The target was a DUF493 domain-containing protein from Flavobacteriales.

Its sequence: MADIVETNHNNPEEFYKSLKEKLESQHNFPEEYLFKFIVPGDSEKITEILRVFDGLKYTLSNRESSKGKYTSVSLQCFVMDADQVIDIYQKVAKIENVMML

The starting nanobody: EVQLVESGGGVVQPGGSLRLSCAASGFTFFDYLMSWVRQAPGKGPEWVSSISNFNGVPFYADSVKGRFTISRDNSKNTLYLQMNSLRPEDTALYYCARDNGDSLFGRFDYSSQGTLVTVSS

The two are predicted to dock like this:
């Protein structure tokens, strides 16, 4: 194992299946869901995230970190089911340098 | 009960390498964002790195980017930090943390002793 230690997150389908089960057990969809992301700096990453939410009604709030150049992006969005939540996560996951919470 | 146990610290010369480990128990490791935080003598805590549980994407403070590599092994409930090209300013007590994003905003919840890294010639 050289200088790169691969994460043992080898099966994205298994992860999202587990997440769906958790979402369904913890929520009564349709409902308001809070999406939280962290992005580096004052960046176009916020714009890229917002494009994933095009056509949806949401309330956006941002908070910059006091020491680093990171921004917490929160989107309160009405979602119909766990599949919609997962679809949004999968689309945001394609954006580089976005930490999903 | 949640337990996080760090190991792998030590004394190295500038330019050297160390690999830190964090053994986790008492919670479902797979479900959490995991982070490394360090505290240098006489300073407040500083976020070092995080790794997402969603897609395994790593994030780094600017001060360590390109030199440190975070990773996780969910089958062993273990978080790692590979530290290369170490500098005297990397000297600190290193902690791992189960995280919800708060560590980047200066809120740290430690329940462990950490592992000491000393970089000096």
């Amino acid at each position: 194992m050289a200088d790169i230690v691969e994460t043992n997150h080898n099966n994205p389908e298994e992860f999202y299946k587990s997440l769906k089960e958790k979402l369904e057990s913890q929520h009564n969809f349709p409902e308001e869901y809070l999406f939280k992301f962290i992005v580096p700096g004052d960046s176009e990453k916020i714009t890229e995230i917002l494009r994933v939410f095009d056509g949806l009604k949401y309330t956006l709030s941002n908070r910059e970190s006091s020491k680093g150049k990171y921004t917490s992006v929160s989107l309160q969005c009405f979602v119909m089911d766990a599949d919609q939540v997962i679809d949004i996560y999968q689309k945001v996951a394609k954006i580089e340098n976005v930490m999903m919470l | 009960e949640v337990q996080l146990v760090e190991s792998g610290g030590g004394v190295v010369q500038p330019g050297g390498s160390l690999r830190l480990s964090c053994a986790a128990s008492g919670f479902t490791f797979f479900d959490y964002l995991m982070s490394w935080v360090r505290q240098a003598p006489g300073k407040g805590p500083e976020w070092v790195s995080s790794i997402s549980n969603f897609n395994g994407v790593p994030f780094y403070a600017d001060s360590v980017k390109g030199r440190f590599t975070i990773s996780r092994d969910n089958s062993k409930n273990t978080l790692y930090l590979q530290m290369n090209s170490l500098r005297p300013e990397d000297t600190a007590l290193y902690y791992c943390a189960r995280d919800n994003g708060d560590s980047l905003f200066g809120r740290f919840d430690y329940s462990s002793q950490g592992t000491l890294v000393t970089v000096s010639s």

All the structures and binding changes described here were predicted by computer, and none was measured.

Consider F59V, with residues numbered sequentially along each chain. In the starting design, our first baseline, binder F59 lay against target N97, V98 and M99. Relative to that baseline, predicted affinity was lowered. The model could not place the variant with confidence, perhaps because a short, branched valine could not reach the surface the ring had covered.

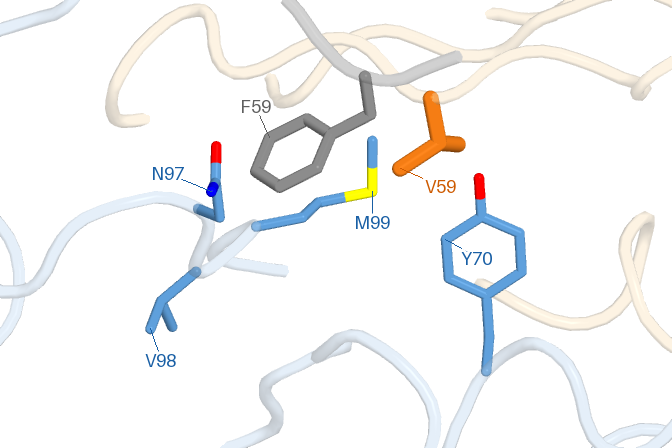
F59V near target Y70, N97, V98 and M99, with the old side chain gray, the new one orange and target residues blue. Each close-up shows one of several predicted models, with close polar atoms joined by dashes; some don't hold up in repeat predictions, and the text doesn't count them.

The replacement F105D put a carboxylate where the binder's ring had rested on target I38, E64, S65 and S72. Here was the call: predicted binding was down. No reliable complex emerged. Aspartate probably gave up nonpolar contact with target I38 while bringing a negative charge close to E64.

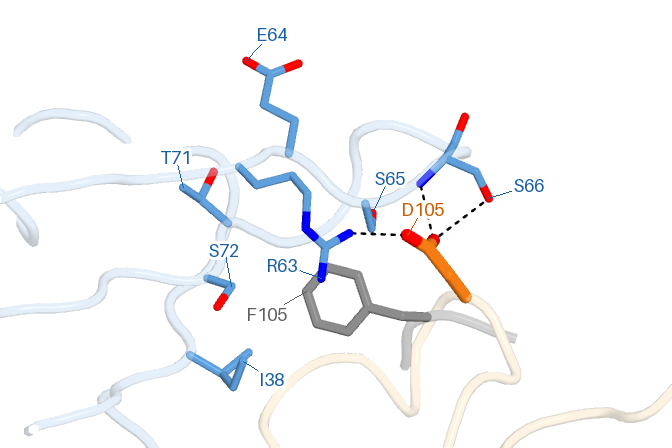
F105D among target residues including I38, E64, S65 and S72.

F54D changed a binder ring that sat among target F15, L19, Y89, M100 and L101. This variant was expected to bind more weakly than the baseline. Its position on the target was uncertain, but burying a charge among such oily side chains would likely have been costly.

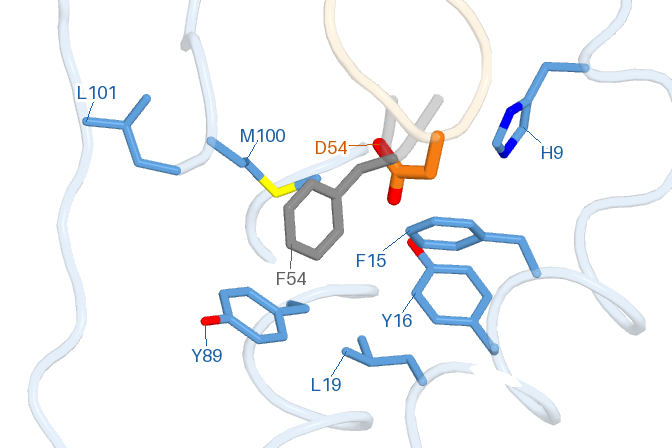
F54D, laid onto the baseline's pose, with target F15, L19, Y89, M100 and L101.

F59M exchanged the binder's ring on target N97, V98 and M99 for a flexible thioether. By prediction, the mutant bound about as well as the baseline, and it was not carried forward. Methionine kept target M99 and reached I38, V39 and Y70, while binder L104 lost target M99 and binder F105 lost target I38. A long nonpolar chain apparently could stand in for the ring, with gains and losses roughly cancelling.

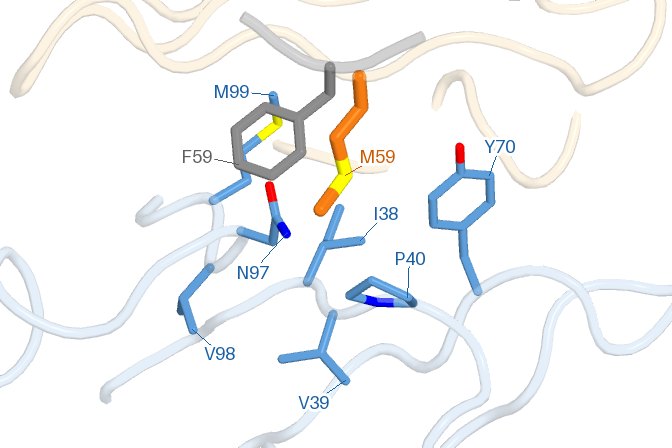
F59M beside target I38, V39, Y70 and N97 to M99.

Consider G56A, which added a methyl group where the binder's glycine had only grazed target T7. Computed affinity was lowered relative to the baseline, and no dependable pose was found. So faint a contact did not explain the loss, though glycine may have allowed a backbone turn that alanine strained.

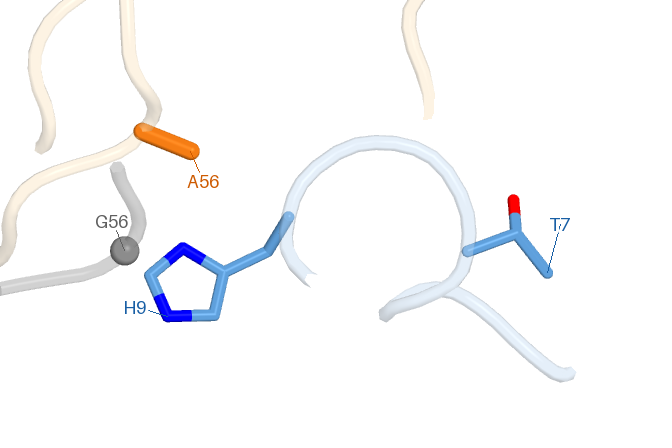
G56A near target T7 and H9.

The next variant combined D31T, F54H and G101F. Binder D31 had formed a salt bridge with target K22, binder F54 had occupied the patch around target F15 and Y89, and binder G101 had brushed target I38 and L101. The model's call was that binding was down, with no convincing placement. A lost charge pair, a more polar ring or added bulk could each have contributed.

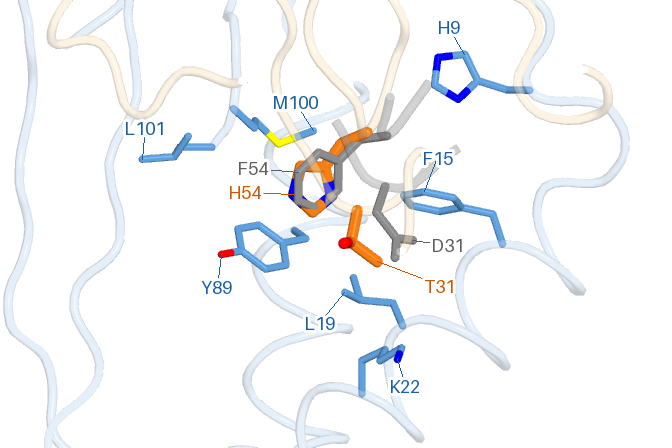
F54H and D31T with target residues including F15, L19, K22 and Y89.

R107Q removed a positive charge on the binder that had sat close to another, target R63. The expectation was that this variant would bind about as tightly as the baseline, which stayed unchanged. Glutamine made a hydrogen bond to target R63, but binder F105 lost its contact with target I38. Any relief from repulsion may have been offset by poorer packing.

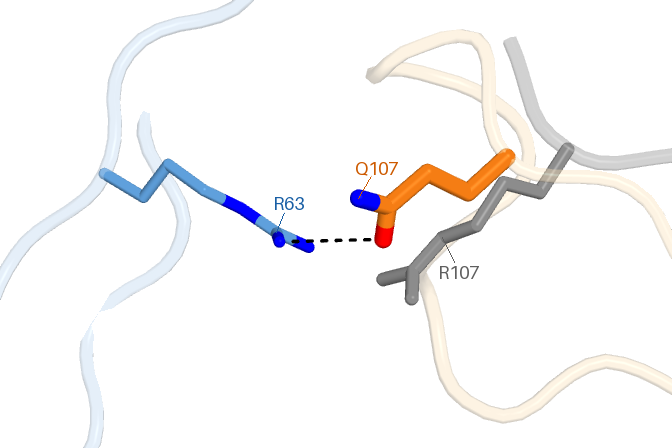
R107Q next to target R63.

F59Y added a hydroxyl to the binder ring that covered target N97, V98 and M99. The mutant was predicted to bind less avidly than the baseline, and its pose was unresolved. Since methionine had been tolerated and valine had not, this site seemed to need both reach and a nonpolar tip.

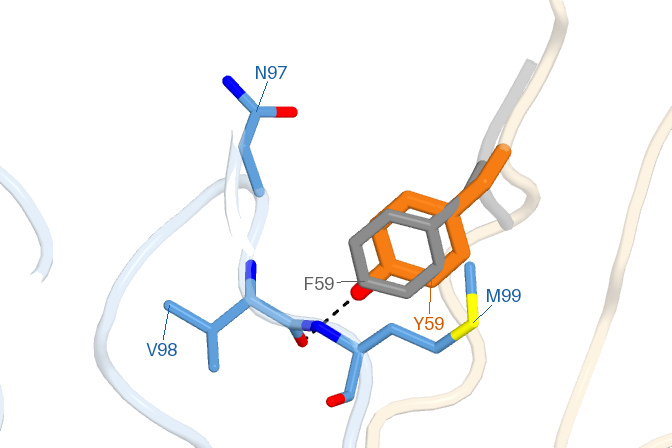
F59Y alongside target N97, V98 and M99.

Consider N55F, at a binder asparagine in only light contact with target A93 and M100. Against the baseline, modelled affinity was lowered. There was no trustworthy complex to inspect, but the ring may have been too large for the space, or the loop may have depended on asparagine for its shape.

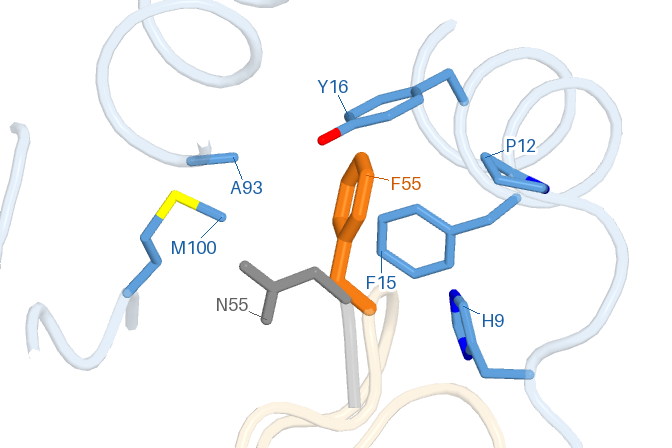
N55F, laid onto the baseline's pose, near target F15, Y16, A93 and M100.

S50I, N55W and G56A came together. On the binder, S50 had rested against target M99, N55 had skimmed target A93 and M100, and G56 had just reached target T7. Here the computed call was that binding was down, again without a settled pose. G56A had already been unfavorable alone, so the effects of the two bulkier side chains could not be separated out.

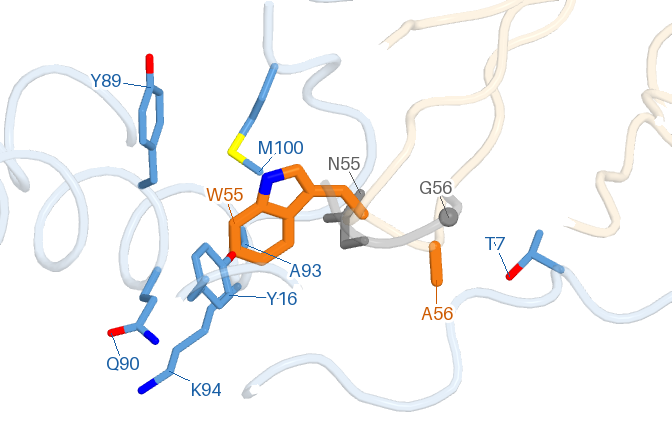
N55W and G56A, laid onto the baseline's pose, near target T7, Y16, Y89, A93 and M100.

N55R put a long, charged side chain where the binder's asparagine had lightly met target A93 and M100. Compared with the baseline, this variant was expected to bind more weakly. The model found no firm arrangement for it. Arginine and phenylalanine differ in chemistry but are both larger than asparagine, which suggested a limit set by space or loop shape.

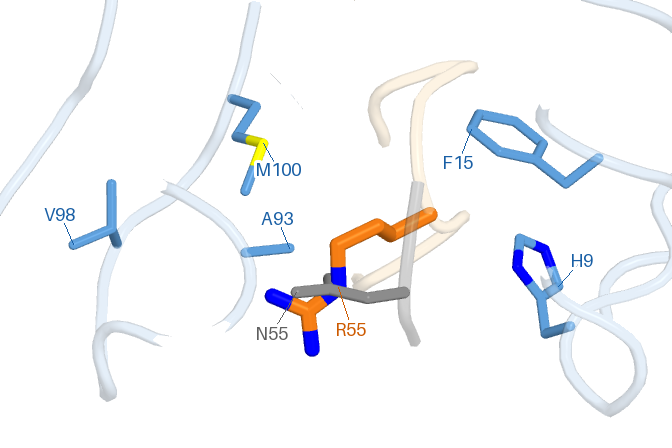
N55R with target H9, F15, A93, V98 and M100.

V57Q changed a binder valine that had made no consistent contact with the target. The mutant was predicted to bind more avidly than the baseline, and it took over that role. Glutamine only just reached target N97 and V98, too little to account clearly for the gain. A longer, polar side chain may simply have suited this rim of the interface.

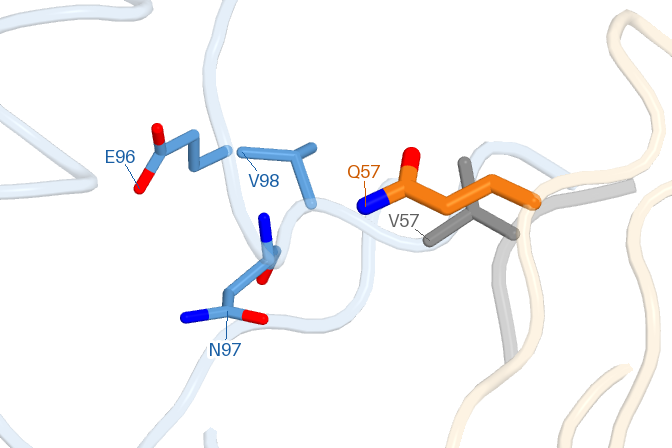
V57Q near target E96, N97 and V98.

Consider N53Q, made with Q57 in place, which lengthened a binder amide lying against target F15. Relative to the baseline, predicted affinity was raised greatly, and this variant became the new baseline. Glutamine also lay against target F15, so the contacts did not explain the jump. Its extra methylene may have allowed a better fit.

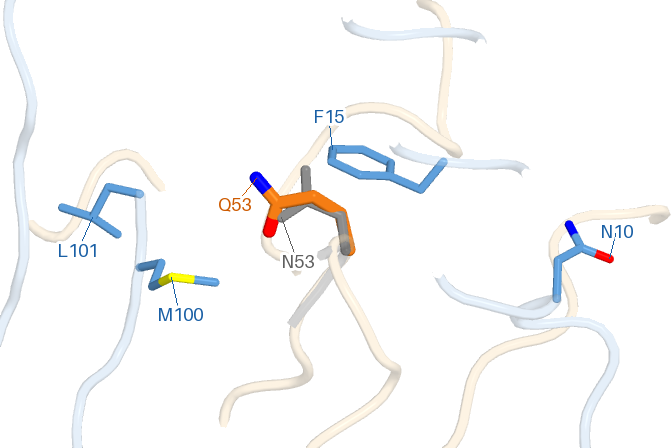
N53Q with target N10, F15, M100 and L101.

Then came Q53N, N100D and R107E together. Binder Q53 had leaned on target F15, binder N100 had grazed target K36 and L101, and binder R107 had sat near target R63. The call was that predicted binding was far down. Although both new acids might have paired with positive target residues, no credible pose appeared. Undoing N53Q plausibly contributed, but the loss could not be assigned to one replacement.

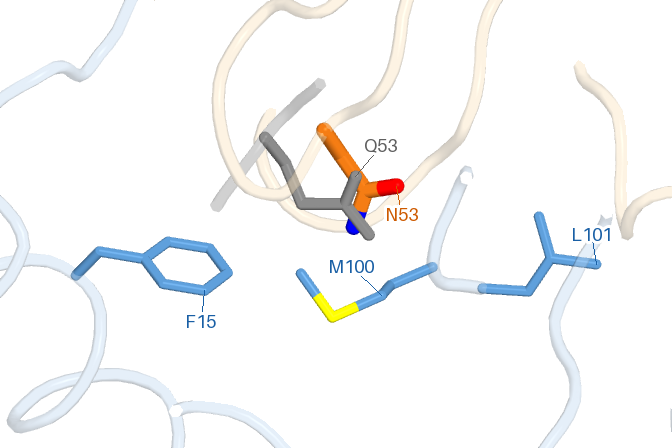
Q53N beside target F15, M100 and L101.

N100D alone added a charge at the binder asparagine that had brushed target K36 and L101. This variant was expected to bind more weakly than the baseline. Aspartate touched the same residues just as faintly, with no salt bridge. Binder L33 gained target L101, but binder F30 and F105 lost target E14 and I38, respectively. In this setting, the charge may have lacked a partner close enough to repay the cost of shedding water.

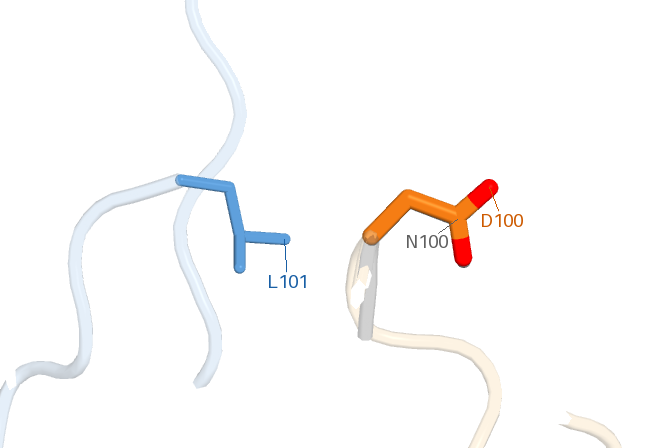
Binder N100D next to target L101.

Another variant joined F54M, F105Q and R107D. In this baseline, binder F54 had nestled among target F15, Y16, Y89 and M100, binder F105 had spread over target I38, R63 to S65 and Y70 to S72, and binder R107 had neighbored target R63. The mutant was predicted to bind far less avidly than the baseline, and it could not be placed reliably. Losing two well-packed rings at once was a plausible cause, though the charge reversal may also have mattered.

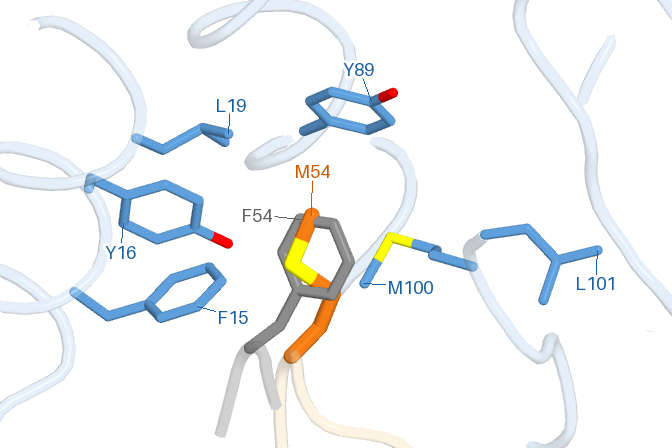
F54M among target F15, Y16, L19, Y89, M100 and L101.

Consider F105R, which changed only the binder ring spanning target I38, R63 to S65 and Y70 to S72. Relative to the baseline, computed affinity was sharply lowered. The new arginine sat near the like charge of target R63, binder R107 was no longer close to that residue, and binder L104 lost target M99. Repulsion probably compounded the loss of packing. Neither charge tried here had served as well as the ring.

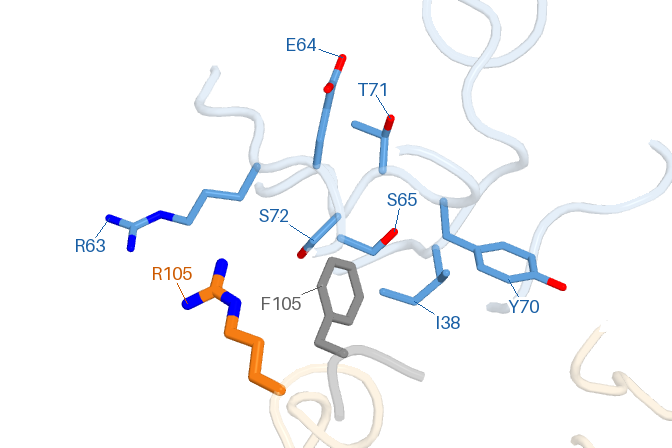
F105R with target I38, R63 to S65 and Y70 to S72.

Q53N, F54I and N100D were also combined. Binder Q53 had rested on target F15, binder F54 on target F15, Y16, Y89 and M100, and binder N100 had skimmed target K36 and L101. Here was the call: predicted binding was up, and the variant became the baseline.

The binder shifted on the target. Its N53 only brushed target F15, M100 and L101, its I54 fitted against target L19, Y89, M100 and L101, and its D100 made a backbone hydrogen bond with target K36. Binder F30 traded target E14 and F15 for K22, binder L33 gained target L101, and binder W47 replaced S50 against target M99. Since going back to N53 and adding D100 were each unfavorable alone, the shifted pose may have changed what those positions needed. F54I was never tried by itself, so the credit belonged to the combination.

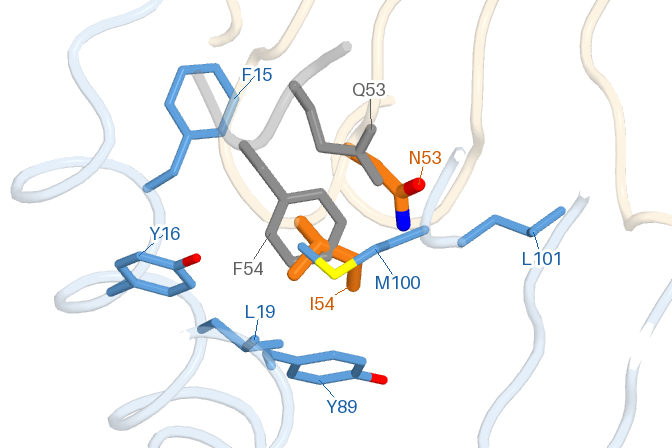
F54I and Q53N with target F15, Y16, L19, Y89, M100 and L101.

That variant was the best overall. It differed from the start by F54I, V57Q and N100D, had a confidently modelled interface, and was predicted to bind far better than the starting nanobody.

Its sequence: EVQLVESGGGVVQPGGSLRLSCAASGFTFFDYLMSWVRQAPGKGPEWVSSISNINGQPFYADSVKGRFTISRDNSKNTLYLQMNSLRPEDTALYYCARDDGDSLFGRFDYSSQGTLVTVSS

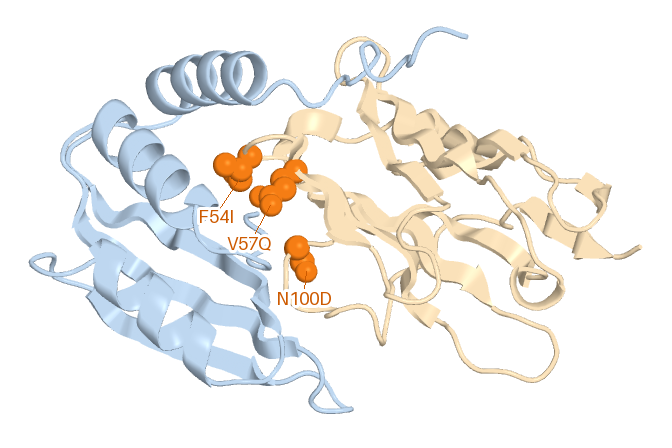
The whole final complex, with the target pale blue, the binder pale orange and side chains that differ from the start as orange spheres.

So what did this target want from a binder? The predictions favored nonpolar side chains at binder positions 54, 59 and 105. Position 54 faced the hydrophobic patch around target L19, Y89 and M100, where phenylalanine served, as did isoleucine in the final combination. Position 59 needed reach toward target M99, supplied by phenylalanine or methionine but not by valine or tyrosine. Position 105 favored phenylalanine, which ended up against target I38, Y70 and M99. Binder F30, L33, W47 and L104 extended this packing.

Around that core, the best model held a salt bridge from binder D31 to target K22, and hydrogen bonds involving backbone atoms from binder S52, D100 and G101 to target M100, K36 and S72, respectively. The predictions also favored keeping the binder's N55 and G56, with glutamine at 57. They argued against aspartate at 54, either charge at 105, and extra bulk at 55 or 56, while neutralizing binder R107 brought no clear gain. Binder positions 53 and 100 appeared to depend on context: Q53 and N100 were preferred alongside F54, yet the best predicted binder carried N53 and D100 alongside I54, so those positions were best judged together.